# Reshaping a nanobody against MlaB, round by round

The surface our nanobody covered was a largely helical patch on MlaB, a probable phospholipid ABC transporter-binding protein from Budviciaceae. It offered aromatic and aliphatic side chains, along with a few charged ones. Every structure and every effect on binding that follows came from a model's prediction and assessment of the interface, and none was measured.

Here is the target: MATASLSQQSADGVVTLSGDLNRETLMPLWTARHSLMASDVHTLDVAGLERVDSPGLAMLVYLLDESSAKGHSVRLSGMTEKLQSLIALYNLQQIIQPYLLSQADGL

And here is the starting nanobody: QVQLQESGGGLVQAGGSLRLSCTTSGFTSSFSAISWFRQAPGEEREFVGAIDGYDGRIDYADSVKGRFTISRDNAKNTFYLQMNSLKTEDTAVYYCAKGPPLVLLYSEEWVEYWGQGTQVTVSS

Folding the sequences together gives this model.
């Protein structure tokens, strides 16, 4: 059994992800995706993510994009400097940027 | 809702060619992977090839490399599988599939949406 773990919590329209977001932890997130990204979700909080790889980031962006395509307004909050560096490293700035904007300013 | 519709299947003689189409609806972003899978009678569904919306990468299963080509037409929301030099072993139901980029290349467990499938029969 792998030692990597991902914690997923949902409350008051906020989905909080903590721990590892990588190839080893993606399947549970994938299985639960529809309940985690329900129509009342407005924020995906990633401040607690520790280890993230490119499949993990791609999954995150995919889920945000699919939620947006369904007409949901979901934003990403809690972006750390480490995660911003990984987004730059993996060339995901353009596609993730709409989800980084504050509700008051960039929309 | 997201839907995938395959078309273009049929009967073709070995050595012939056939082009399958996968028309997509209900989503507005190309940040995904579109894959082709196939299933012969009594066999497990197997990967044929994919185009990844993240970086435009196209990969093929070894058994079809050099004979099959994947392409897309964004204006028509359509993906194509051009199958040349067909063999009787290519006989199968062909499915298009959609899921997250970077992980939906070789494994059906990451497929979010399946098409209904289109039959391809290659006769000798």
């Amino acid at each position: 059994m792998a030692t990597a773990s991902l914690s997923q919590q949902s409350a008051d329209g906020v989905v909080t992800l903590s721990g590892d977001l990588n190839r080893e932890t993606l399947m549970p997130l994938w299985t639960a995706r529809h309940s985690l990204m329900a129509s009342d979700v407005h924020t995906l909080d990633v401040a607690g993510l520790e280890r993230v790889d490119s499949p993990g980031l791609a999954m995150l962006v995919y889920l945000l994009d699919e939620s947006s395509a369904k007409g949901h307004s979901v934003r990403l909050s809690g972006m750390t400097e480490k995660l911003q560096s990984l987004i730059a490293l993996y060339n995901l700035q353009q596609i993730i940027q709409p989800y980084l904007l504050s509700q008051a300013d960039g929309l | 809702q997201v839907q995938l519709q395959e078309s273009g299947g049929g009967l073709v003689q070995a050595g012939g060619s056939l082009r399958l189409s996968c028309t997509t609806s209900g989503f507005t972003s190309s940040f995904s992977a579109i894959s082709w899978f196939r299933q012969a009678p009594g066999e497990e569904r197997e990967f044929v090839g994919a185009i990844d919306g993240y970086d435009g990468r196209i990969d093929y299963a070894d058994s079809v490399k050099g004979r099959f080509t994947i392409s897309r037409d964004n204006a028509k929301n359509t993906f194509y599988l051009q199958m040349n030099s067909l063999k009787t072993e290519d006989t199968a139901v062909y499915y298009c599939a959609k899921g997250p980029p970077l992980v939906l290349l070789y494994s059906e467990e990451w497929v979010e949406y399946w098409g209904q499938g289109t039959q391809v029969t290659v006769s000798s």

Residues are numbered sequentially along each chain, without an antibody numbering scheme. At the start, the binder's CDR1 laid F31 against target A58, V61, Y62, L92 and I95, while CDR2 reached target L92 through Y54. CDR3 covered the area around target W30, M59 and Y62 and formed salt bridges with target R33 and E66. Each round began from the best design so far and was judged against it.

## Round 1: S29K+Y54T+E112S+Y113W

With S29K+Y54T+E112S+Y113W, predicted affinity fell sharply. In the starting binder, S29 and Y113 had hydrogen-bonded to target D65 and E66 respectively, Y54 had rested on target L92, and E112 had paired with target R33. Serine cannot form that salt bridge, which may have mattered, but the variant could not be placed reliably and the blame cannot be divided.

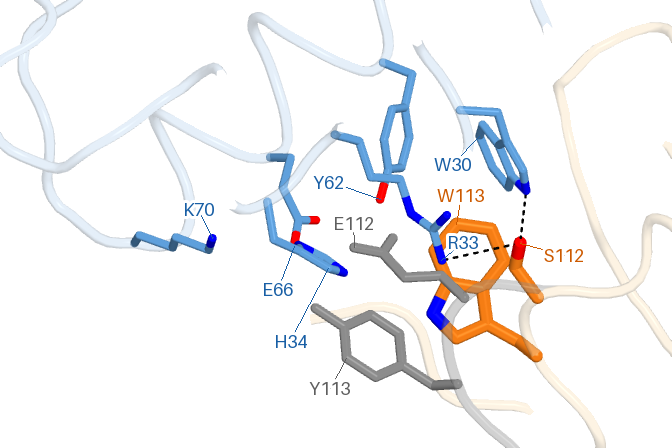
E112S and Y113W are shown near target R33, Y62 and E66, with old side chains gray, new ones orange and target residues blue. These views use one predicted model apiece and draw its polar contacts as dashes; a bond that most other predictions lack is treated as absent in the text.

## Round 2: L102Y

The single mutant L102Y was expected to be a much weaker binder. The leucine, in CDR3, had sat against the small target residues S54 and A58. No dependable arrangement emerged for tyrosine, so I can only suggest that a rigid ring with a polar tip suited this spot poorly.

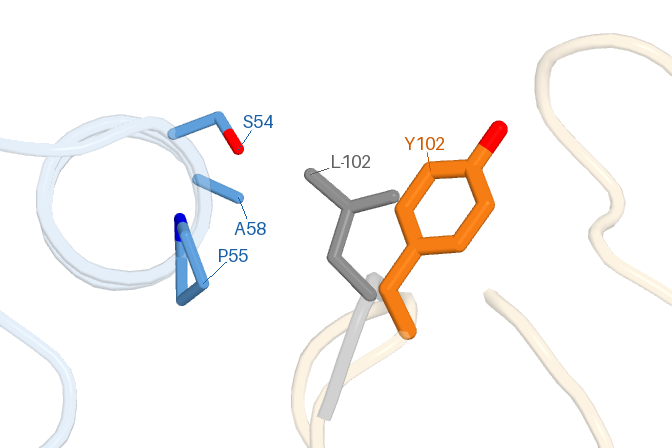
L102Y is overlaid on the earlier design's pose, beside target S54, P55 and A58.

## Round 3: F31Y+Y54F+G99R+P100R

Next came F31Y+Y54F+G99R+P100R, and predicted affinity dropped steeply. The binder's P100 had nestled against target W30, M59 and Y62, with G99 just grazing Y62. Burying arginines there would plausibly be costly. The model settled on no clear complex, however, and the changes to the binder's aromatic residues 31 and 54 may also have contributed.

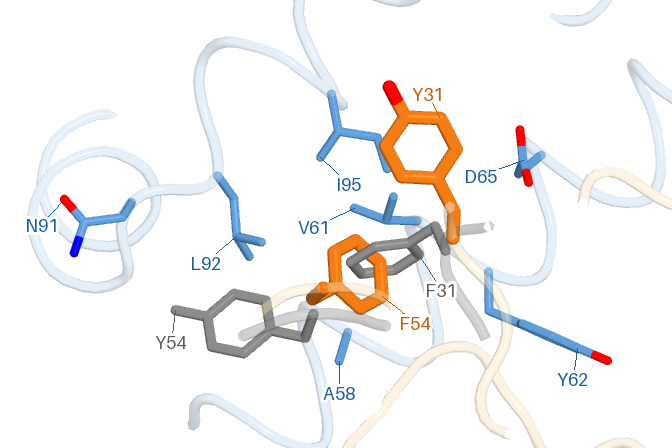
F31Y and Y54F are superimposed on the earlier pose, near target V61, Y62, L92 and I95.

## Round 4: F31Y+Y54L+P100W+P101L

The combination F31Y+Y54L+P100W+P101L brought a large fall in predicted affinity. Both CDR3 prolines had touched target Y62, while binder F31 and Y54 had shared target L92. Proline restricts the backbone, so replacing both may have loosened the loop, though the new contacts were too uncertain to check this.

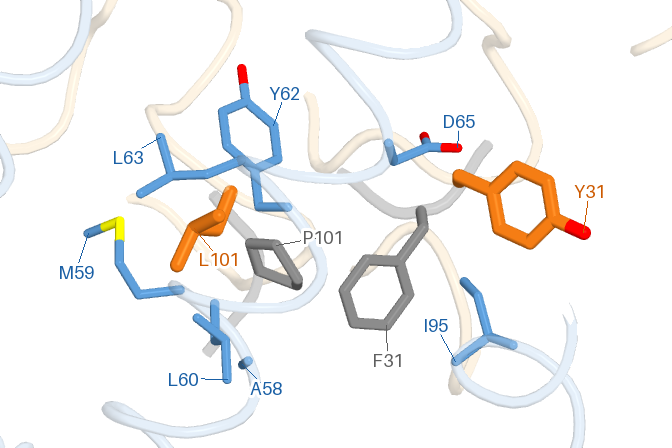
F31Y and P101L are laid onto the earlier pose, with target A58, M59, Y62 and I95.

## Round 5: E112W

E112W alone was expected to make a far weaker binder. The glutamate had lain against target W30 and Y62, hydrogen-bonded to that tyrosine and formed a salt bridge with target R33. Tryptophan's position was unresolved. Removing the charge would have eased any repulsion from nearby target E66, but presumably the lost salt bridge or the added bulk cost more.

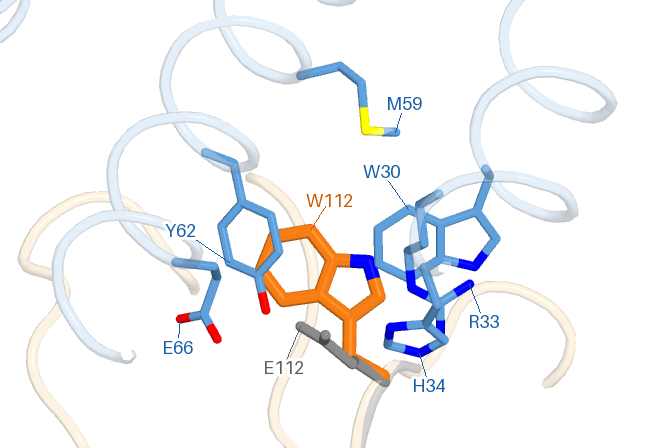
E112W is overlaid on the earlier pose, among target W30, R33, Y62 and E66.

## Round 6: P101L

When P101L was tried by itself, predicted affinity fell a long way. The proline had leaned on target Y62, and the leucine variant gave no trustworthy binding geometry. Being hydrophobic was apparently not enough here, and proline's compact shape or its hold on the backbone may have been needed.

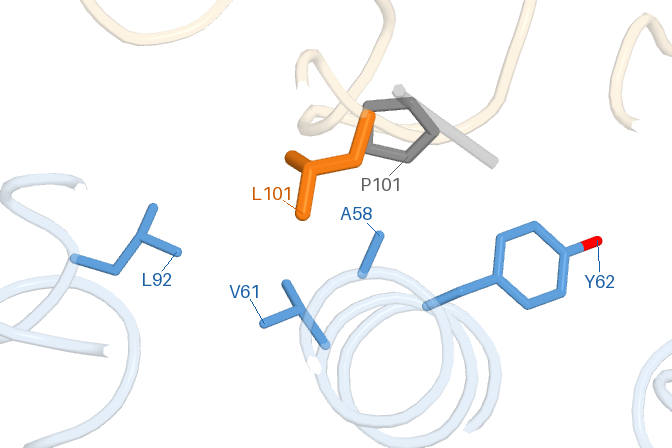
P101L appears beside target A58, V61, Y62 and L92.

## Round 7: Y54F+G99R+P100W+E109W

The variant Y54F+G99R+P100W+E109W was expected to bind much more weakly. Binder E109 had touched target M27 and made a backbone hydrogen bond with target W30, a residue that binder P100 also contacted. So much added bulk may have crowded CDR3 against this surface, but without a reliable structure no single mutation can be held responsible.

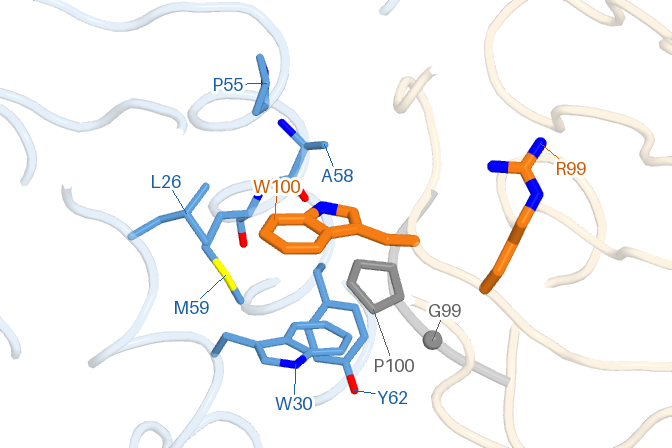
P100W and G99R are drawn with target L26, W30, M59 and Y62.

## Round 8: V103W+W110I+E112L+Y113M

Predicted affinity plunged with V103W+W110I+E112L+Y113M. Binder V103 had only brushed the target, but W110 had spread across target L26, M27, W30 and M59, and E112 and Y113 had made polar bonds to target R33 and E66 respectively. The new interface was undetermined, and losing the broad ring together with those polar groups is a plausible cause.

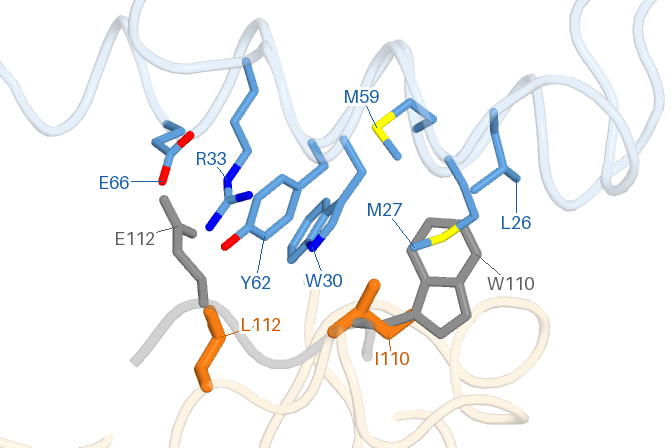
E112L and W110I are seen against target M27, W30, R33 and Y62.

## Round 9: F31L+K98V+L102F+E112L

For F31L+K98V+L102F+E112L, the prediction was a far weaker binder. The mutations removed the charges behind the salt bridges from binder K98 to target E66 and from binder E112 to target R33. They also reshaped side chains that had touched target A58. Either change could have hurt, and the modelled complex was too doubtful to separate them.

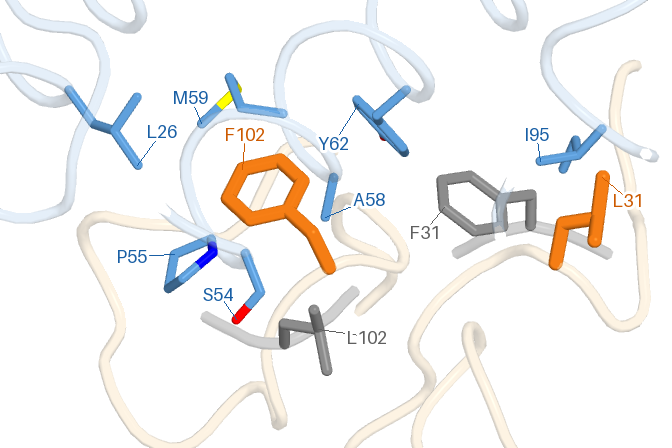
F31L and L102F are placed on the earlier pose, near target S54, A58, Y62 and I95.

## Round 10: G99N

G99N lowered predicted affinity. Glycine had only skimmed target Y62, and asparagine found no lasting partner. The nanobody shifted, bringing its Y54, L102 and L105 onto target I95, L92 and P55 respectively, while its F31 left target A58 and L92 and its S32 left target Y62. Glycine may therefore have mattered through the loop shape it allowed.

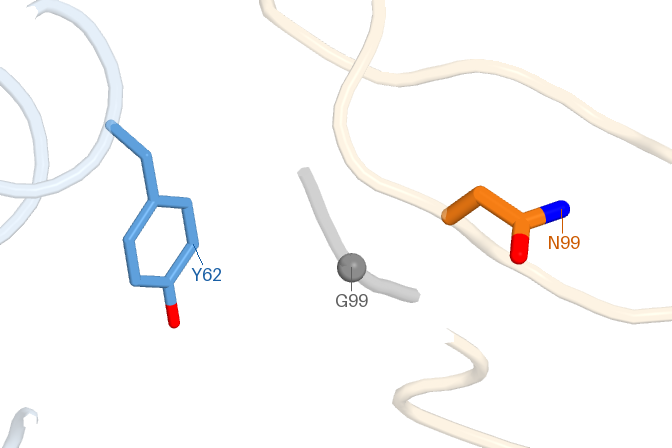
G99N is shown next to target Y62.

## Round 11: F31I

With F31I, the nanobody was expected to be a weaker binder. Phenylalanine had spanned target A58, V61, Y62, L92 and I95, whereas isoleucine reached only V61. The likely cost was hydrophobic surface left uncovered, with no other binder residue taking over.

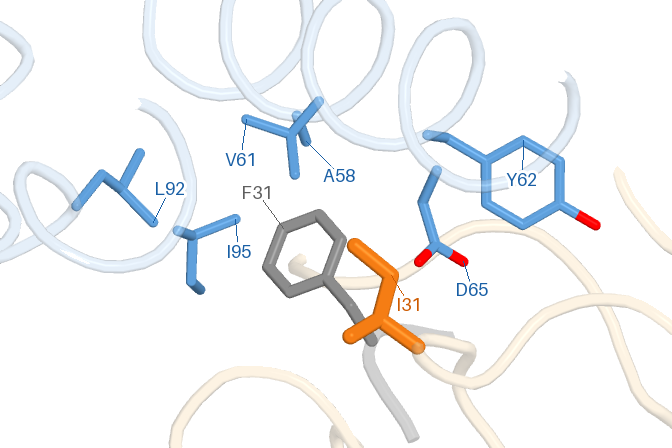
F31I is pictured with target A58, V61, Y62, L92 and I95.

## Round 12: P101F+E109W+W110V+E112F

After P101F+E109W+W110V+E112F, predicted affinity was far lower. The binder gave up its proline on target Y62, its tryptophan over target L26 and M59, and its acidic partner for target R33. New aromatic rings evidently did not compensate, although the model could not say with any certainty where they lay.

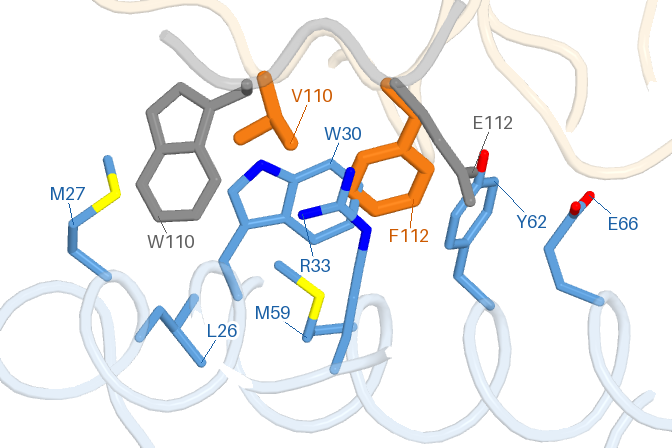
E112F and W110V are superimposed on the earlier pose, by target L26, W30, R33 and Y62.

## Round 13: P101A

The P101A variant was expected to be a weaker binder. Alanine lost proline's contact with target Y62 and scarcely reached target A58. Binder S32 also came off target Y62, and binder P100 off target M59. Since both alanine and leucine fared worse, I infer that this proline helped position its neighbours.

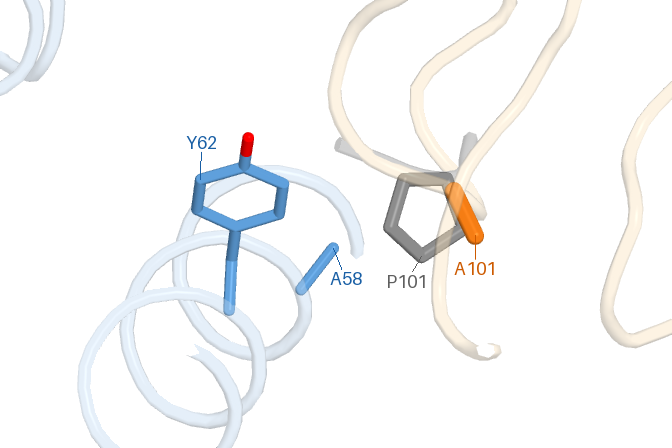
P101A is drawn alongside target A58 and Y62.

## Round 14: L102E

L102E sent predicted affinity sharply down. Leucine's neighbours, target S54 and A58, offered no positive charge, so a glutamate might have paid for shedding water with little in return. No credible complex was available to confirm that. The starting nanobody remained the best design so far.

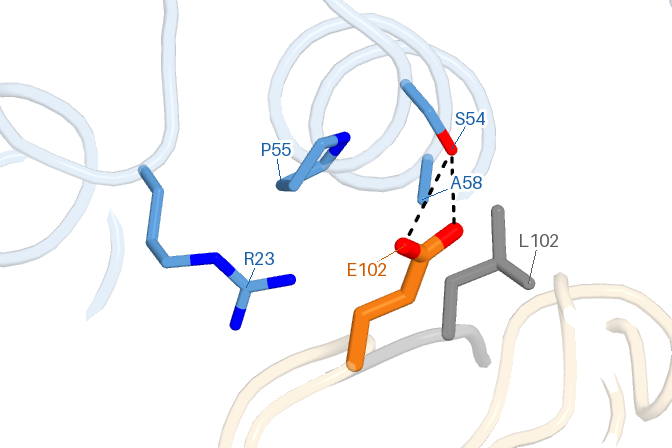
L102E appears with target R23, S54, P55 and A58.

## Round 15: E112D

With E112D, predicted affinity rose sharply. Aspartate kept glutamate's contacts with target W30 and Y62, including the hydrogen bond to Y62, and its salt bridge with target R33. It also remained near the like charge of target E66. The gains came elsewhere: binder T28 hydrogen-bonded to target E66, binder S29 settled against target D65, and binder L104 met target P55.

Perhaps the same charge on a side chain one carbon shorter let the nanobody seat more snugly, though the local contacts alone do not explain so large a gain. E112D was carried forward in the new best design so far.

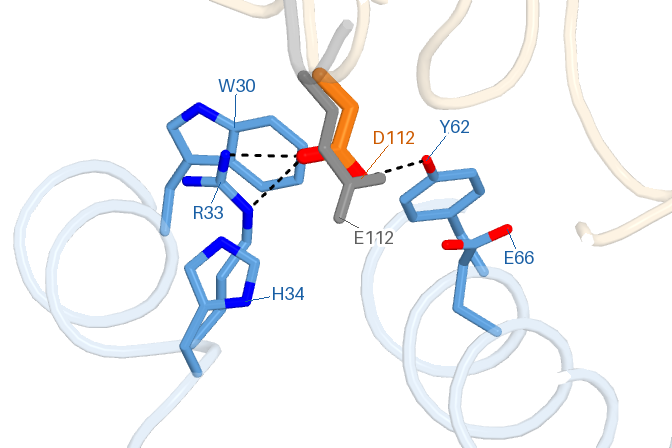
E112D is shown among target W30, R33, H34, Y62 and E66.

## Round 16: Y113A

Adding Y113A to the E112D design made predicted affinity fall. Tyrosine had hydrogen-bonded to target E66, while alanine made no persistent contact. Binder K98 gained a hydrogen bond to target Y62, but binder T28 and S29 lost theirs to target E66, and S29 stopped packing against target D65. The tyrosine may have steadied this whole polar edge.

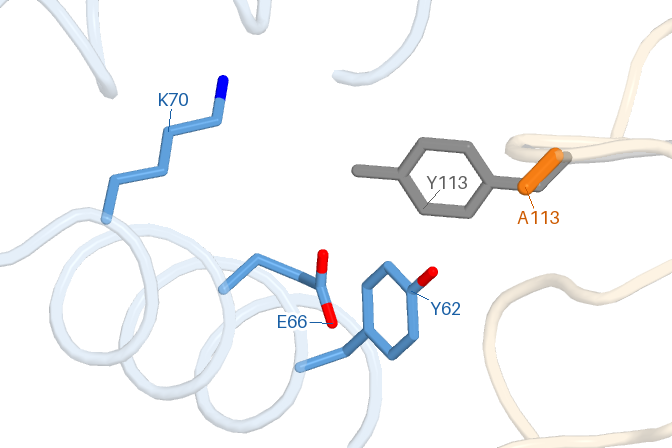
Y113A is seen near target Y62, E66 and K70.

## Round 17: S30R+F31H+V103T+W110S

S30R+F31H+V103T+W110S was expected to give a much weaker binder than the E112D design. Binder R30 lost serine's backbone hydrogen bond with target D65. Binder H31 hydrogen-bonded to D65 and touched target I95, but gave up target A58, V61, Y62 and L92. Binder S110 hardly reached target W30, and T103 remained peripheral.

New polar bonds, from binder Y54 to the backbone of target L92 and from binder K98 to target Y62 and E66, did not make up the difference. Lost hydrophobic coverage seems the likeliest explanation, though no mutation was isolated.

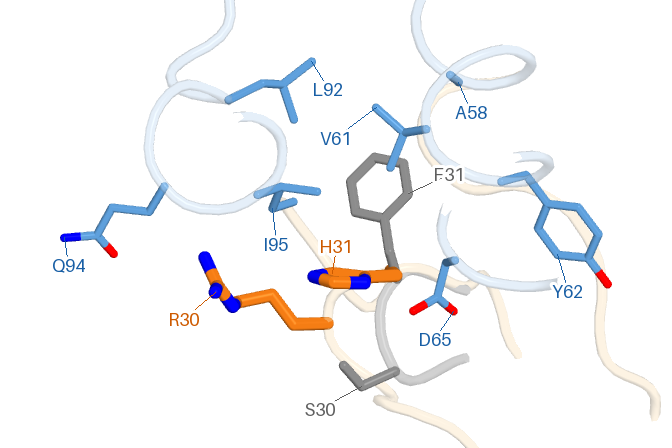
F31H and S30R are pictured beside target V61, Y62, D65 and I95.

## Round 18: S29D+Y54T+V103L+D112Y

A steep fall in predicted affinity followed S29D+Y54T+V103L+D112Y. Binder S29 had bonded with target D65 and E66, where another acid might be repelled. The mutations also removed a ring from target L92 and I95 and the charge that had paired with target R33. These remain possible causes only, since the variant had no well-defined placement.

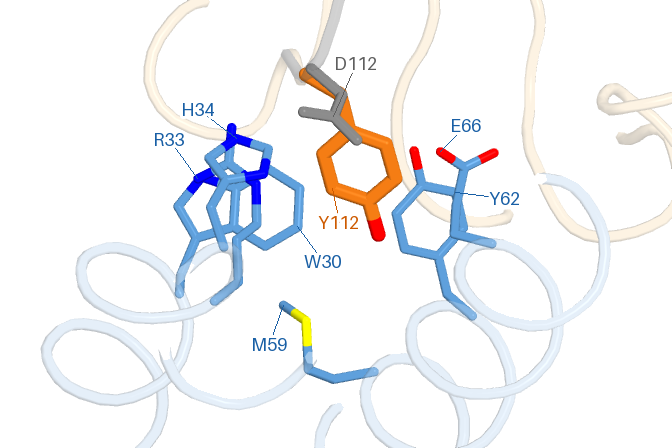
D112Y is laid onto the earlier pose, near target W30, R33, Y62 and E66.

## Round 19: F31V+Y54F+P100M+E109D

With F31V+Y54F+P100M+E109D, the nanobody was expected to be a stronger binder than the E112D design. Its pose shifted. The smaller binder V31 kept target V61, D65 and I95 but released A58, Y62 and L92. Binder F54 lost tyrosine's hydrogen bond to the backbone of target N91 and its contact with I95, and now lay against target A58, V61, Y90 and L92.

Binder M100 kept proline's partners and added target A58, while binder D109 retained the backbone hydrogen bond with target W30 but left M27. Binder T28 switched its hydrogen bonding from target E66 to D65, which binder S29 let go, and binder K98 came to rest on target Y62.

Why might valine have been tolerated at binder position 31 when isoleucine alone was not? Possibly F54 and the flexible M100 covered the surface it vacated. The mutations came together, so none earns separate credit, and all four were kept.

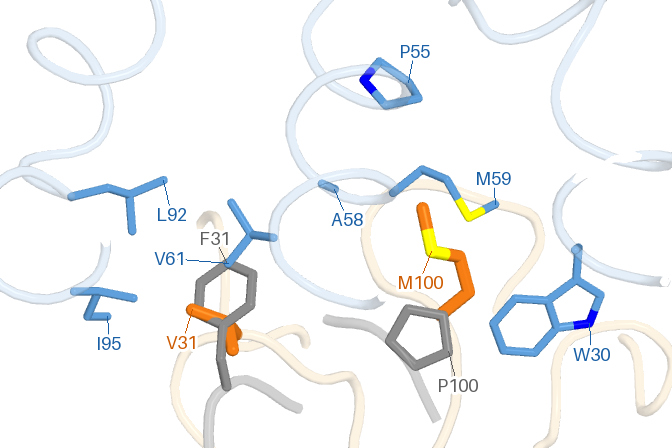
F31V and P100M are drawn with target W30, A58, M59, V61 and I95.

## The design with F31V+Y54F+P100M+E109D+E112D

The best design overall combined the mutations of rounds 15 and 19. It was expected to be a far stronger binder than the start, and its interface was predicted with confidence.

Its sequence was: QVQLQESGGGLVQAGGSLRLSCTTSGFTSSVSAISWFRQAPGEEREFVGAIDGFDGRIDYADSVKGRFTISRDNAKNTFYLQMNSLKTEDTAVYYCAKGMPLVLLYSEDWVDYWGQGTQVTVSS

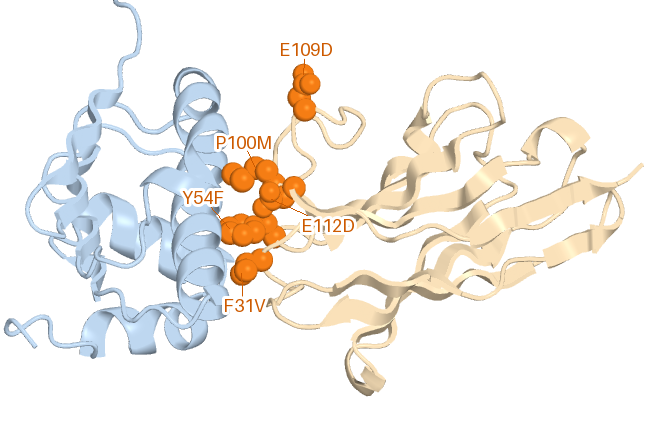
The whole final complex is shown with the target pale blue, the binder pale orange and the side chains that differ from the start as orange spheres.

## What this target wants from a binder

The predictions favored hydrophobic coverage of the helical patch. Binder W110 supplied a broad ring over target L26, M27 and W30, and binder M100 a flexible nonpolar chain across target W30, A58, M59 and Y62. Binder L102 gave an aliphatic fit against target S54, P55 and A58. Binder V31 and F54, one small and one aromatic, shared the surface around target V61, L92 and I95.

Around that core, they favored specific polar partners. The clearest was a short acid, binder D112, facing target R33 and Y62. Binder K98 and Y113 offered a positive charge and a hydrogen bond to target E66, while binder T28 hydrogen-bonded to target D65. The predictions also favored keeping binder G99 and P101, probably for the shape they gave CDR3.

They argued against tyrosine or glutamate at binder position 102, tryptophan at 112, alanine at 113, and shrinking residue 31 with nothing to cover the gap. Every variant that lost the acid at 112 or the tryptophan at 110 had far lower predicted affinity, although W110 was only ever changed alongside other residues.